Student: The target is an arrestin-like N-terminal domain-containing protein from Thermoplasmata: MGLFGAQKIVLNLERYDYKPGDTIKGTVTLQLKKPINARRLEVGLIGRKIQQQSGIRVGMSSSPYKSGYQKTTEYRTIYDFRIPLGVEQEYLAGLFPFKIKIPTTILQGEVLPEGGVAADVNVPKALGGVPSRIEWMIVARLDVPLKLDVSASQKIALS

The starting nanobody, numbered sequentially along its chain, is: QVQLQESGGGLVQAGGSLRLSCAASGSISDIDAMGWYRQAPGKEREQVAGISSSGTRFYADSVKGRFTISRDNDTVYLQMNSLKPEDTAVYYCAAMYNEFSSAEGNKTYWGQGTQVTVSS

Predicted starting complex, target first:
Amino acid sequence: MGLFGAQKIVLNLERYDYKPGDTIKGTVTLQLKKPINARRLEVGLIGRKIQQQSGIRVGMSSSPYKSGYQKTTEYRTIYDFRIPLGVEQEYLAGLFPFKIKIPTTILQGEVLPEGGVAADVNVPKALGGVPSRIEWMIVARLDVPLKLDVSASQKIALS
Amino acid sequence: QVQLQESGGGLVQAGGSLRLSCAASGSISDIDAMGWYRQAPGKEREQVAGISSSGTRFYADSVKGRFTISRDNDTVYLQMNSLKPEDTAVYYCAAMYNEFSSAEGNKTYWGQGTQVTVSS
């Protein structure tokens, strides 16, 4: 029931554009309507590769290459760094500051997605390949075992 | 090391007001937020108000509209109006910070606590 704002977790960042080596500063604010037992409250920097793939299917016995194009959107986490803001406890409300240092090298491995061969095999555009991009985000989450997670995310620019 | 000096607690009748103060000293340039927690006997400690270094404010629902957190340099105040018996607790000042380049998370310095008692 999102209409009532009953479970509220809010991210606030000092800014939304960053470079490698910068420090991301912000706060996570909890305002839950009911206490939730969670293993931890955490915040993280997540990088996710987003790629739309097209492919030509090949018939084995007699079929030539056909117009059996598939278009799918694939997501793969390529960076995941999280820090705890709270231990296992009952959570209800609070303000939790955080700082996350962005490694100076964070984009050096990620530059390769356009010219590299991460596990997702980049196909040149002339062969039906499509461009890929990386979304960067801050994610705050109450880690609730096997049940409802309470989370919030905020896109950032990292270049 | 951060040192926190609290003052302003005491006994007050329901409907009354108190103002808590918390002065921070020592290595205070690294503090990312300050605030107030309270703990009543037999209950868990809860954050009632907080203020970040960037000015973001937090209030628990139970005190919203009655309590006001403010900051003047290294001192944080909690103005508590329209006090109720259920506000009776030990109130703790807290200073929170994160270490750079660390996955260890937040660290908190605590004051010694000041008793607030609200009688009917």
């Amino acid at each position: 029931m999102g209409l009532f704002g009953a479970q509220k977790i809010v991210l606030n960042l000092e800014r939304y554009d960053y470079k490698p080596g910068d420090t991301i500063k912000g706060t996570v604010t909890l305002q839950l309507k009911k206490p939730i037992n969670a293993r931890r409250l955490e915040v993280g920097l997540i990088g996710r590769k987003i790629q739309q793939q097209s492919g030509i299917r090949v018939g084995m016995s007699s079929s030539p290459y056909k117009s059996g194009y598939q278009k799918t959107t694939e997501y793969r986490t390529i960076y995941d760094f999280r820090i705890p803001l709270g231990v296992e406890q009952e959570y209800l409300a609070g303000l939790f500051p955080f700082k996350i240092k962005i490694p100076t090298t964070i984009l050096q491995g990620e530059v390769l997605p356009e010219g590299g061969v991460a596990a997702d095999v980049n196909v040149p555009k002339a062969l039906g390949g499509v461009p890929s991009r990386i979304e960067w985000m801050i994610v705050a989450r109450l880690d609730v075992p096997l049940k409802l997670d309470v989370s919030a995310s905020q896109k950032i620019a990292l270049s | 090391q951060v040192q926190l000096q609290e003052s302003g607690g005491g006994l007050v009748q329901a409907g009354g007001s108190l103002r808590l103060s918390c002065a921070a000293s020592g290595s205070i340039s690294d503090i990312d937020a300050m605030g107030w927690y309270r703990q009543a006997p037999g209950k868990e400690r809860e954050q009632v108000a907080g203020i970040s270094s960037s000015g973001t404010r937090f209030y628990a629902d139970s005190v919203k509209g009655r309590f006001t957190i403010s900051r003047d340099n290294d001192t944080v105040y909690l103005q508590m109006n329209s006090l109720k018996p259920e506000d009776t607790a030990v109130y703790y000042c807290a200073a929170m910070y994160n270490e750079f380049s660390s996955a260890e998370g937040n660290k908190t310095y605590w004051g010694q606590g000041t008793q607030v008692t609200v009688s009917s």

Tutor: Every structure and outcome here is a model's prediction, not an experimental result.

Student: Is the nanobody variant Gly50→Val/Phe58→Ser/Ser101→Tyr a stronger binder than the start?

Tutor: No, it is predicted to be weaker. In CDR2, Phe58 lies against target Thr29, Gln31, Ala93, Gly94 and Leu95, whereas serine reaches only Leu95. Hydrogen bonds to target Gln31 also disappear. New packing by Val50 and Tyr101 apparently cannot compensate.

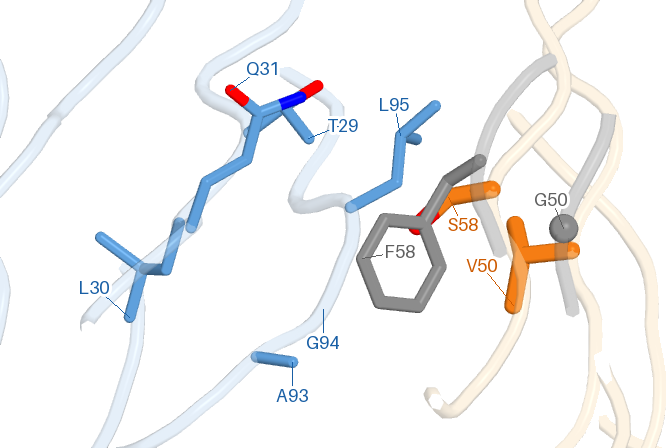
Phe58→Ser/Gly50→Val near target Gln31 and Leu95, with old side chains gray, new ones orange and target residues blue. Each close-up shows one of several predicted models, with close polar atoms joined by dashes; the discussion ignores those that don't recur across predictions.

Student: What is the verdict on Arg57→Tyr/Phe58→Leu/Asn106→Gln: tighter, looser or the same?

Tutor: Far looser, by prediction. The mutations remove Phe58's ring and alter Asn106, which hydrogen-bonds to the backbone of target Pro97. No reliable pose emerges, so contacts cannot identify the cause.

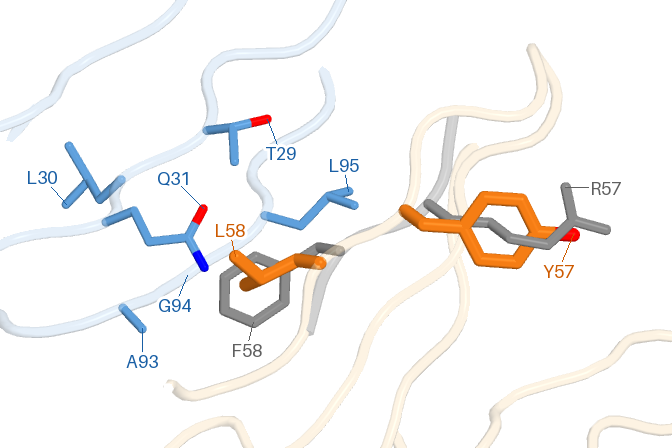
Phe58→Leu/Arg57→Tyr beside target Thr29, Gln31 and Leu95.

Student: Does Phe58→Leu/Asn106→Val retain, exceed or fall short of the incumbent's binding?

Tutor: Its computed binding falls far short. Leu58 misses target Ala93, Val106 trades a hydrogen bond for packing against target Leu85 and Pro97, and binder Asn98 loses a backbone hydrogen bond to target Lys99. Leucine may cover this strand surface less well than a flat ring.

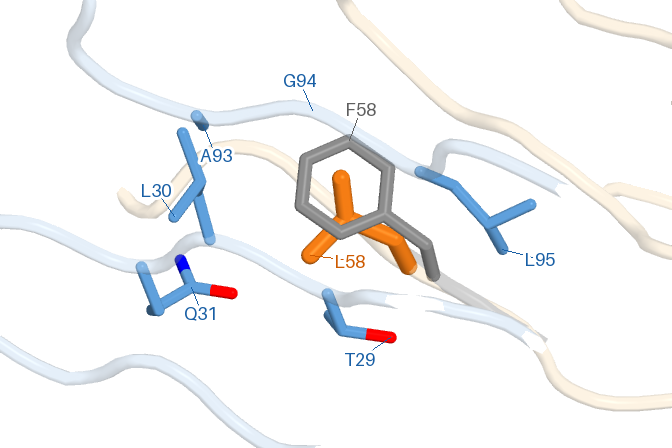
Phe58→Leu against target Thr29, Ala93 and Leu95.

Student: Is Tyr59→Phe/Met96→Ile/Asn98→Asp/Glu104→Asp stronger than the incumbent?

Tutor: No, it is modelled as weaker. Phe59 and Ile96 preserve their predecessors' contacts, and Asp104 stays peripheral. Asp98 loses packing against target Lys99 and some hydrogen bonding to that strand. A carboxylate may be costly to bury there.

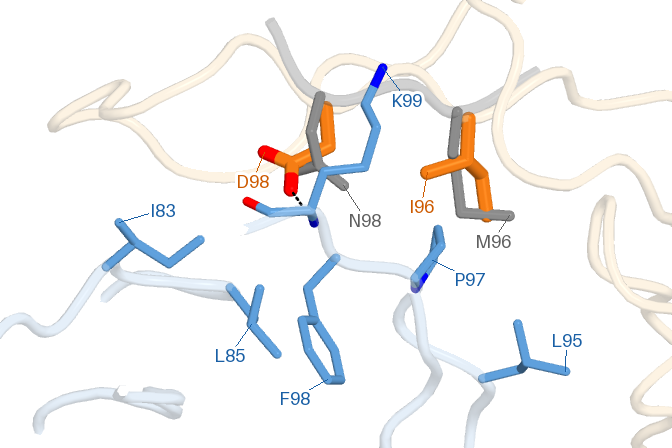
Asn98→Asp/Met96→Ile near target Pro97, Phe98 and Lys99.

Student: Tighter, looser or the same for Ala33→Phe/Ser52→Tyr/Tyr59→Leu/Ala103→Val?

Tutor: Much looser in the prediction, with no trustworthy placement. Ala33 rests on target Pro97 and Ser52 grazes target Thr27 and Leu95, so aromatic replacements might crowd the interface.

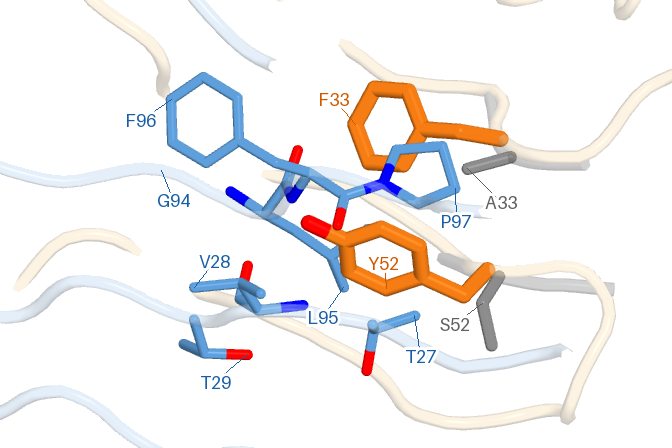
Ser52→Tyr/Ala33→Phe laid onto the incumbent's pose, near target Thr27, Leu95 and Pro97.

Student: Does Phe58→Ser/Phe100→Trp/Ser102→Trp match, exceed or fall short of the incumbent?

Tutor: It is predicted to fall far short. Phe58's broad ring goes, and a bulkier residue replaces Phe100, which contacts target Thr23 and Lys99. The pose is too uncertain to apportion blame.

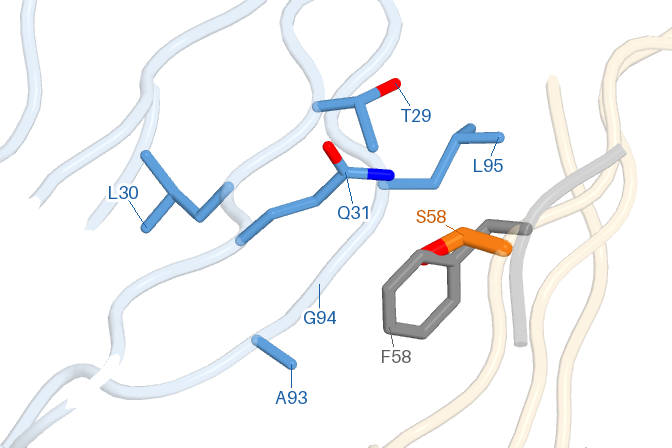
Phe58→Ser beside target Thr29, Gly94 and Leu95.

Student: Does Phe58→Tyr/Ala103→Pro/Gly105→Ser bind more strongly?

Tutor: No, computed binding is weaker. Tyr58 loses packing against target Thr29 and Gln31. Ser105 gains a hydrogen bond to the backbone of target Pro84, but Asn106 loses its bond to target Pro97, and Phe100 leaves target Thr23.

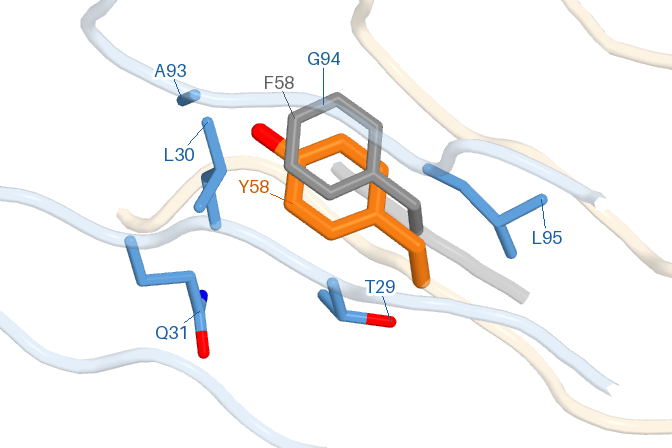
Phe58→Tyr near target Thr29, Gln31 and Ala93.

Student: What is the verdict on Ser53→Asp/Thr56→Val?

Tutor: Predicted tighter, so this becomes the incumbent. Ser53 has no stable contact, whereas Asp53 forms a salt bridge with target Lys25, as binder Asp32 now does too. Val56 packs against target Leu95, which threonine only brushes. Matching charge and matching nonpolar surfaces could both help, although Phe58 slips off target Gln31.

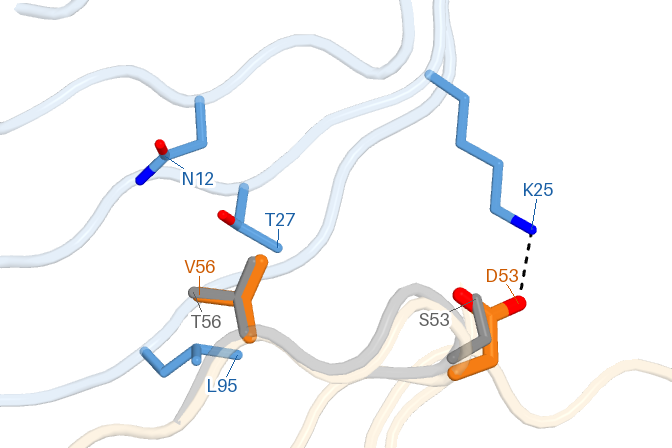
Thr56→Val/Ser53→Asp near target Lys25 and Leu95.

Student: Does Ser52→Asp/Phe58→Trp/Gly105→Tyr retain, exceed or fall short of that incumbent's binding?

Tutor: Modelled binding falls far short. Asp52 and Tyr105 settle against target Thr27 and Pro84 respectively, and Trp58 adds a hydrogen bond to the backbone of target Leu30. However, Asp32's bridge to target Lys25 and Asn98's backbone bond to target Lys99 vanish. Added bulk may disturb the fit elsewhere.

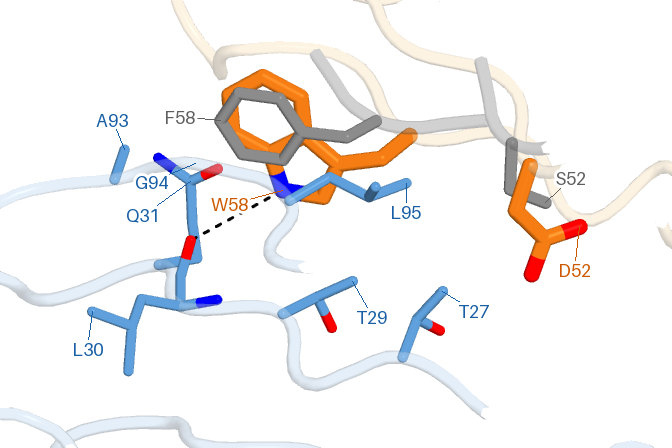
Phe58→Trp/Ser52→Asp beside target Thr27, Leu30 and Leu95.

Student: Is Asp53→Ser/Met96→Lys/Ser101→Ala stronger?

Tutor: No, it is predicted to be far weaker and has no dependable pose. It removes an acid paired with target Lys25 and puts a charge where Met96 meets nonpolar target Pro97. Either could hurt.

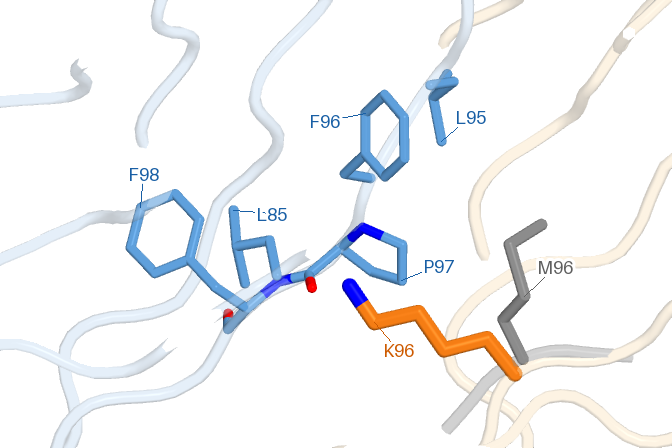
Met96→Lys laid onto the incumbent's pose, near target Leu95 and Pro97.

Student: Tighter, looser or the same for Arg57→Thr/Ala103→Pro/Asn106→Leu?

Tutor: Tighter in the model, and all three carry forward. Leu106 gives up asparagine's hydrogen bond, nestles against target Leu85, Phe96 and Pro97, and bonds backbone to backbone with target Pro84. Phe58 regains target Gln31, while Asp32 loses target Lys25. Positions 57 and 103 stay marginal, so leucine covering that hydrophobic patch is the likeliest explanation, though it is not isolated.

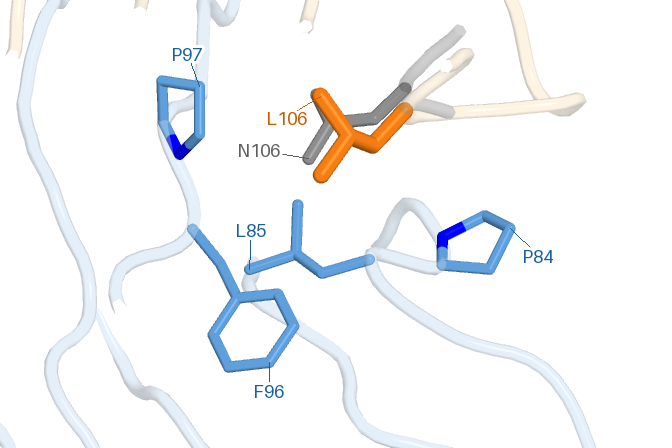
Asn106→Leu among target Pro84, Leu85, Phe96 and Pro97.

Student: Does Asn98→Ala/Glu99→Leu/Phe100→Val/Ser101→Asn retain, exceed or fall short of the incumbent's binding?

Tutor: It is predicted to exceed it and takes over. Ala98 sheds asparagine's hydrogen bonds but packs against target Pro97, Phe98 and Lys99. Val100 keeps target Lys99 and releases Thr23, while Leu99 and Asn101 hardly engage. Asp32 regains target Lys25, and the backbone bond to target Pro84 passes to Gly105. Smaller side chains may let CDR3 seat better.

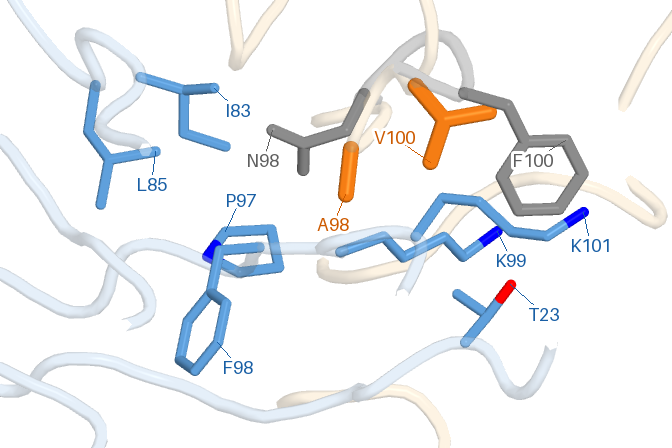
Asn98→Ala/Phe100→Val near target Thr23, Pro97, Phe98 and Lys99.

Student: Is Phe58→Leu/Ala98→Leu/Leu106→Met a stronger binder?

Tutor: No, far weaker by prediction. Leu58 loses target Gln31, Leu98 loses target Pro97, and Met106 loses target Leu85 and Phe96. Val56's packing and Gly105's backbone bond also go. All the replacements are hydrophobic, suggesting that shape matters too.

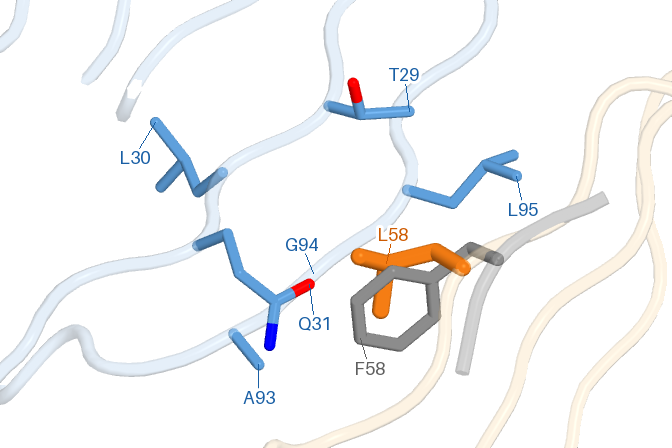
Phe58→Leu beside target Thr29, Gln31 and Leu95.

Student: Your verdict on Asp53→Glu/Phe58→Tyr/Met96→Ser?

Tutor: Looser, as computed. Glu53 keeps the bridge to target Lys25 but approaches the like charge of target Glu14. Tyr58 and Ser96 keep the same partners, though serine offers less nonpolar surface. Asp32's bridge to target Lys25 and Val56's contact with target Leu95 disappear, so several causes are plausible.

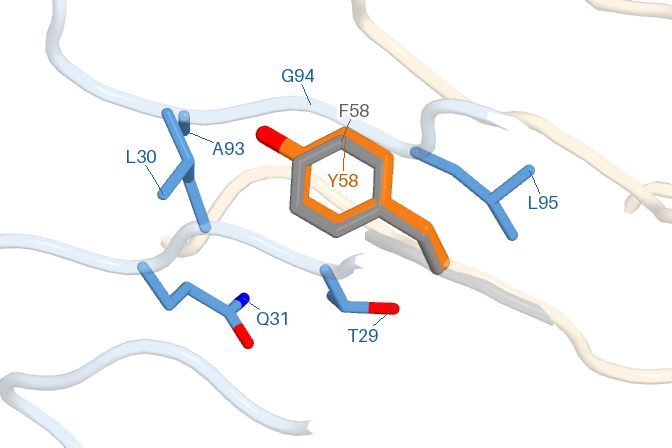
Phe58→Tyr against target Gln31, Gly94 and Leu95.

Student: Does Tyr59→Asn/Pro103→Trp retain, exceed or fall short of the incumbent's binding?

Tutor: It roughly retains the predicted binding, and the incumbent stays. Target Gln31 loses Tyr59's backbone hydrogen bond and Phe58's packing but gains a bond from binder Asp61's backbone, perhaps compensating. Trp103, like proline, only skims target Pro84.

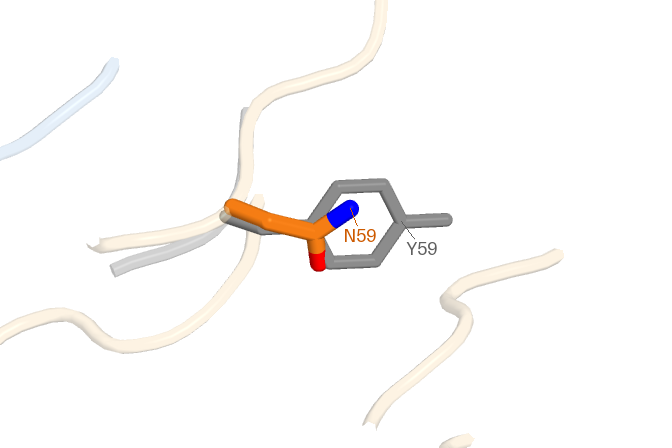
Tyr59→Asn, with no target residue close enough to draw.

Student: Which design is best overall?

Tutor: The one carrying Ser53→Asp/Thr56→Val/Arg57→Thr/Asn98→Ala/Glu99→Leu/Phe100→Val/Ser101→Asn/Ala103→Pro/Asn106→Leu. Its interface is confidently modelled, and its predicted binding is far better than the start's: QVQLQESGGGLVQAGGSLRLSCAASGSISDIDAMGWYRQAPGKEREQVAGISDSGVTFYADSVKGRFTISRDNDTVYLQMNSLKPEDTAVYYCAAMYALVNSPEGLKTYWGQGTQVTVSS

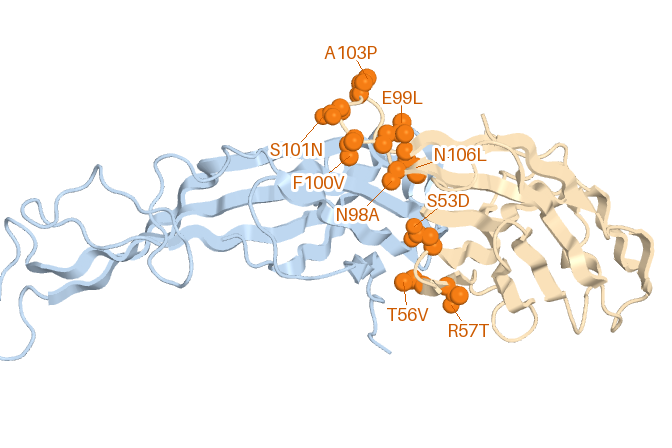
The final complex, with the target pale blue, the binder pale orange and side chains that differ from the start as orange spheres.

Student: What does this target want from a binder?

Tutor: The predictions favor close nonpolar packing across its strands, with acids facing its lysines. Phe58 and Val56 cover target Leu95, Ala33 and Met96 meet target Pro97, and Leu106 reaches target Leu85 and Phe96. Compact Ala98 and Val100 lie along target Lys99. Asp32 pairs with that lysine and, together with Asp53, with target Lys25.

Every variant replacing Phe58 fares worse, even with another aromatic. The predictions also lean against bulk at binder positions 33 and 52, polar residues at 96, and aspartate or leucine at 98. Because the mutations come in groups, these individual preferences remain inferences.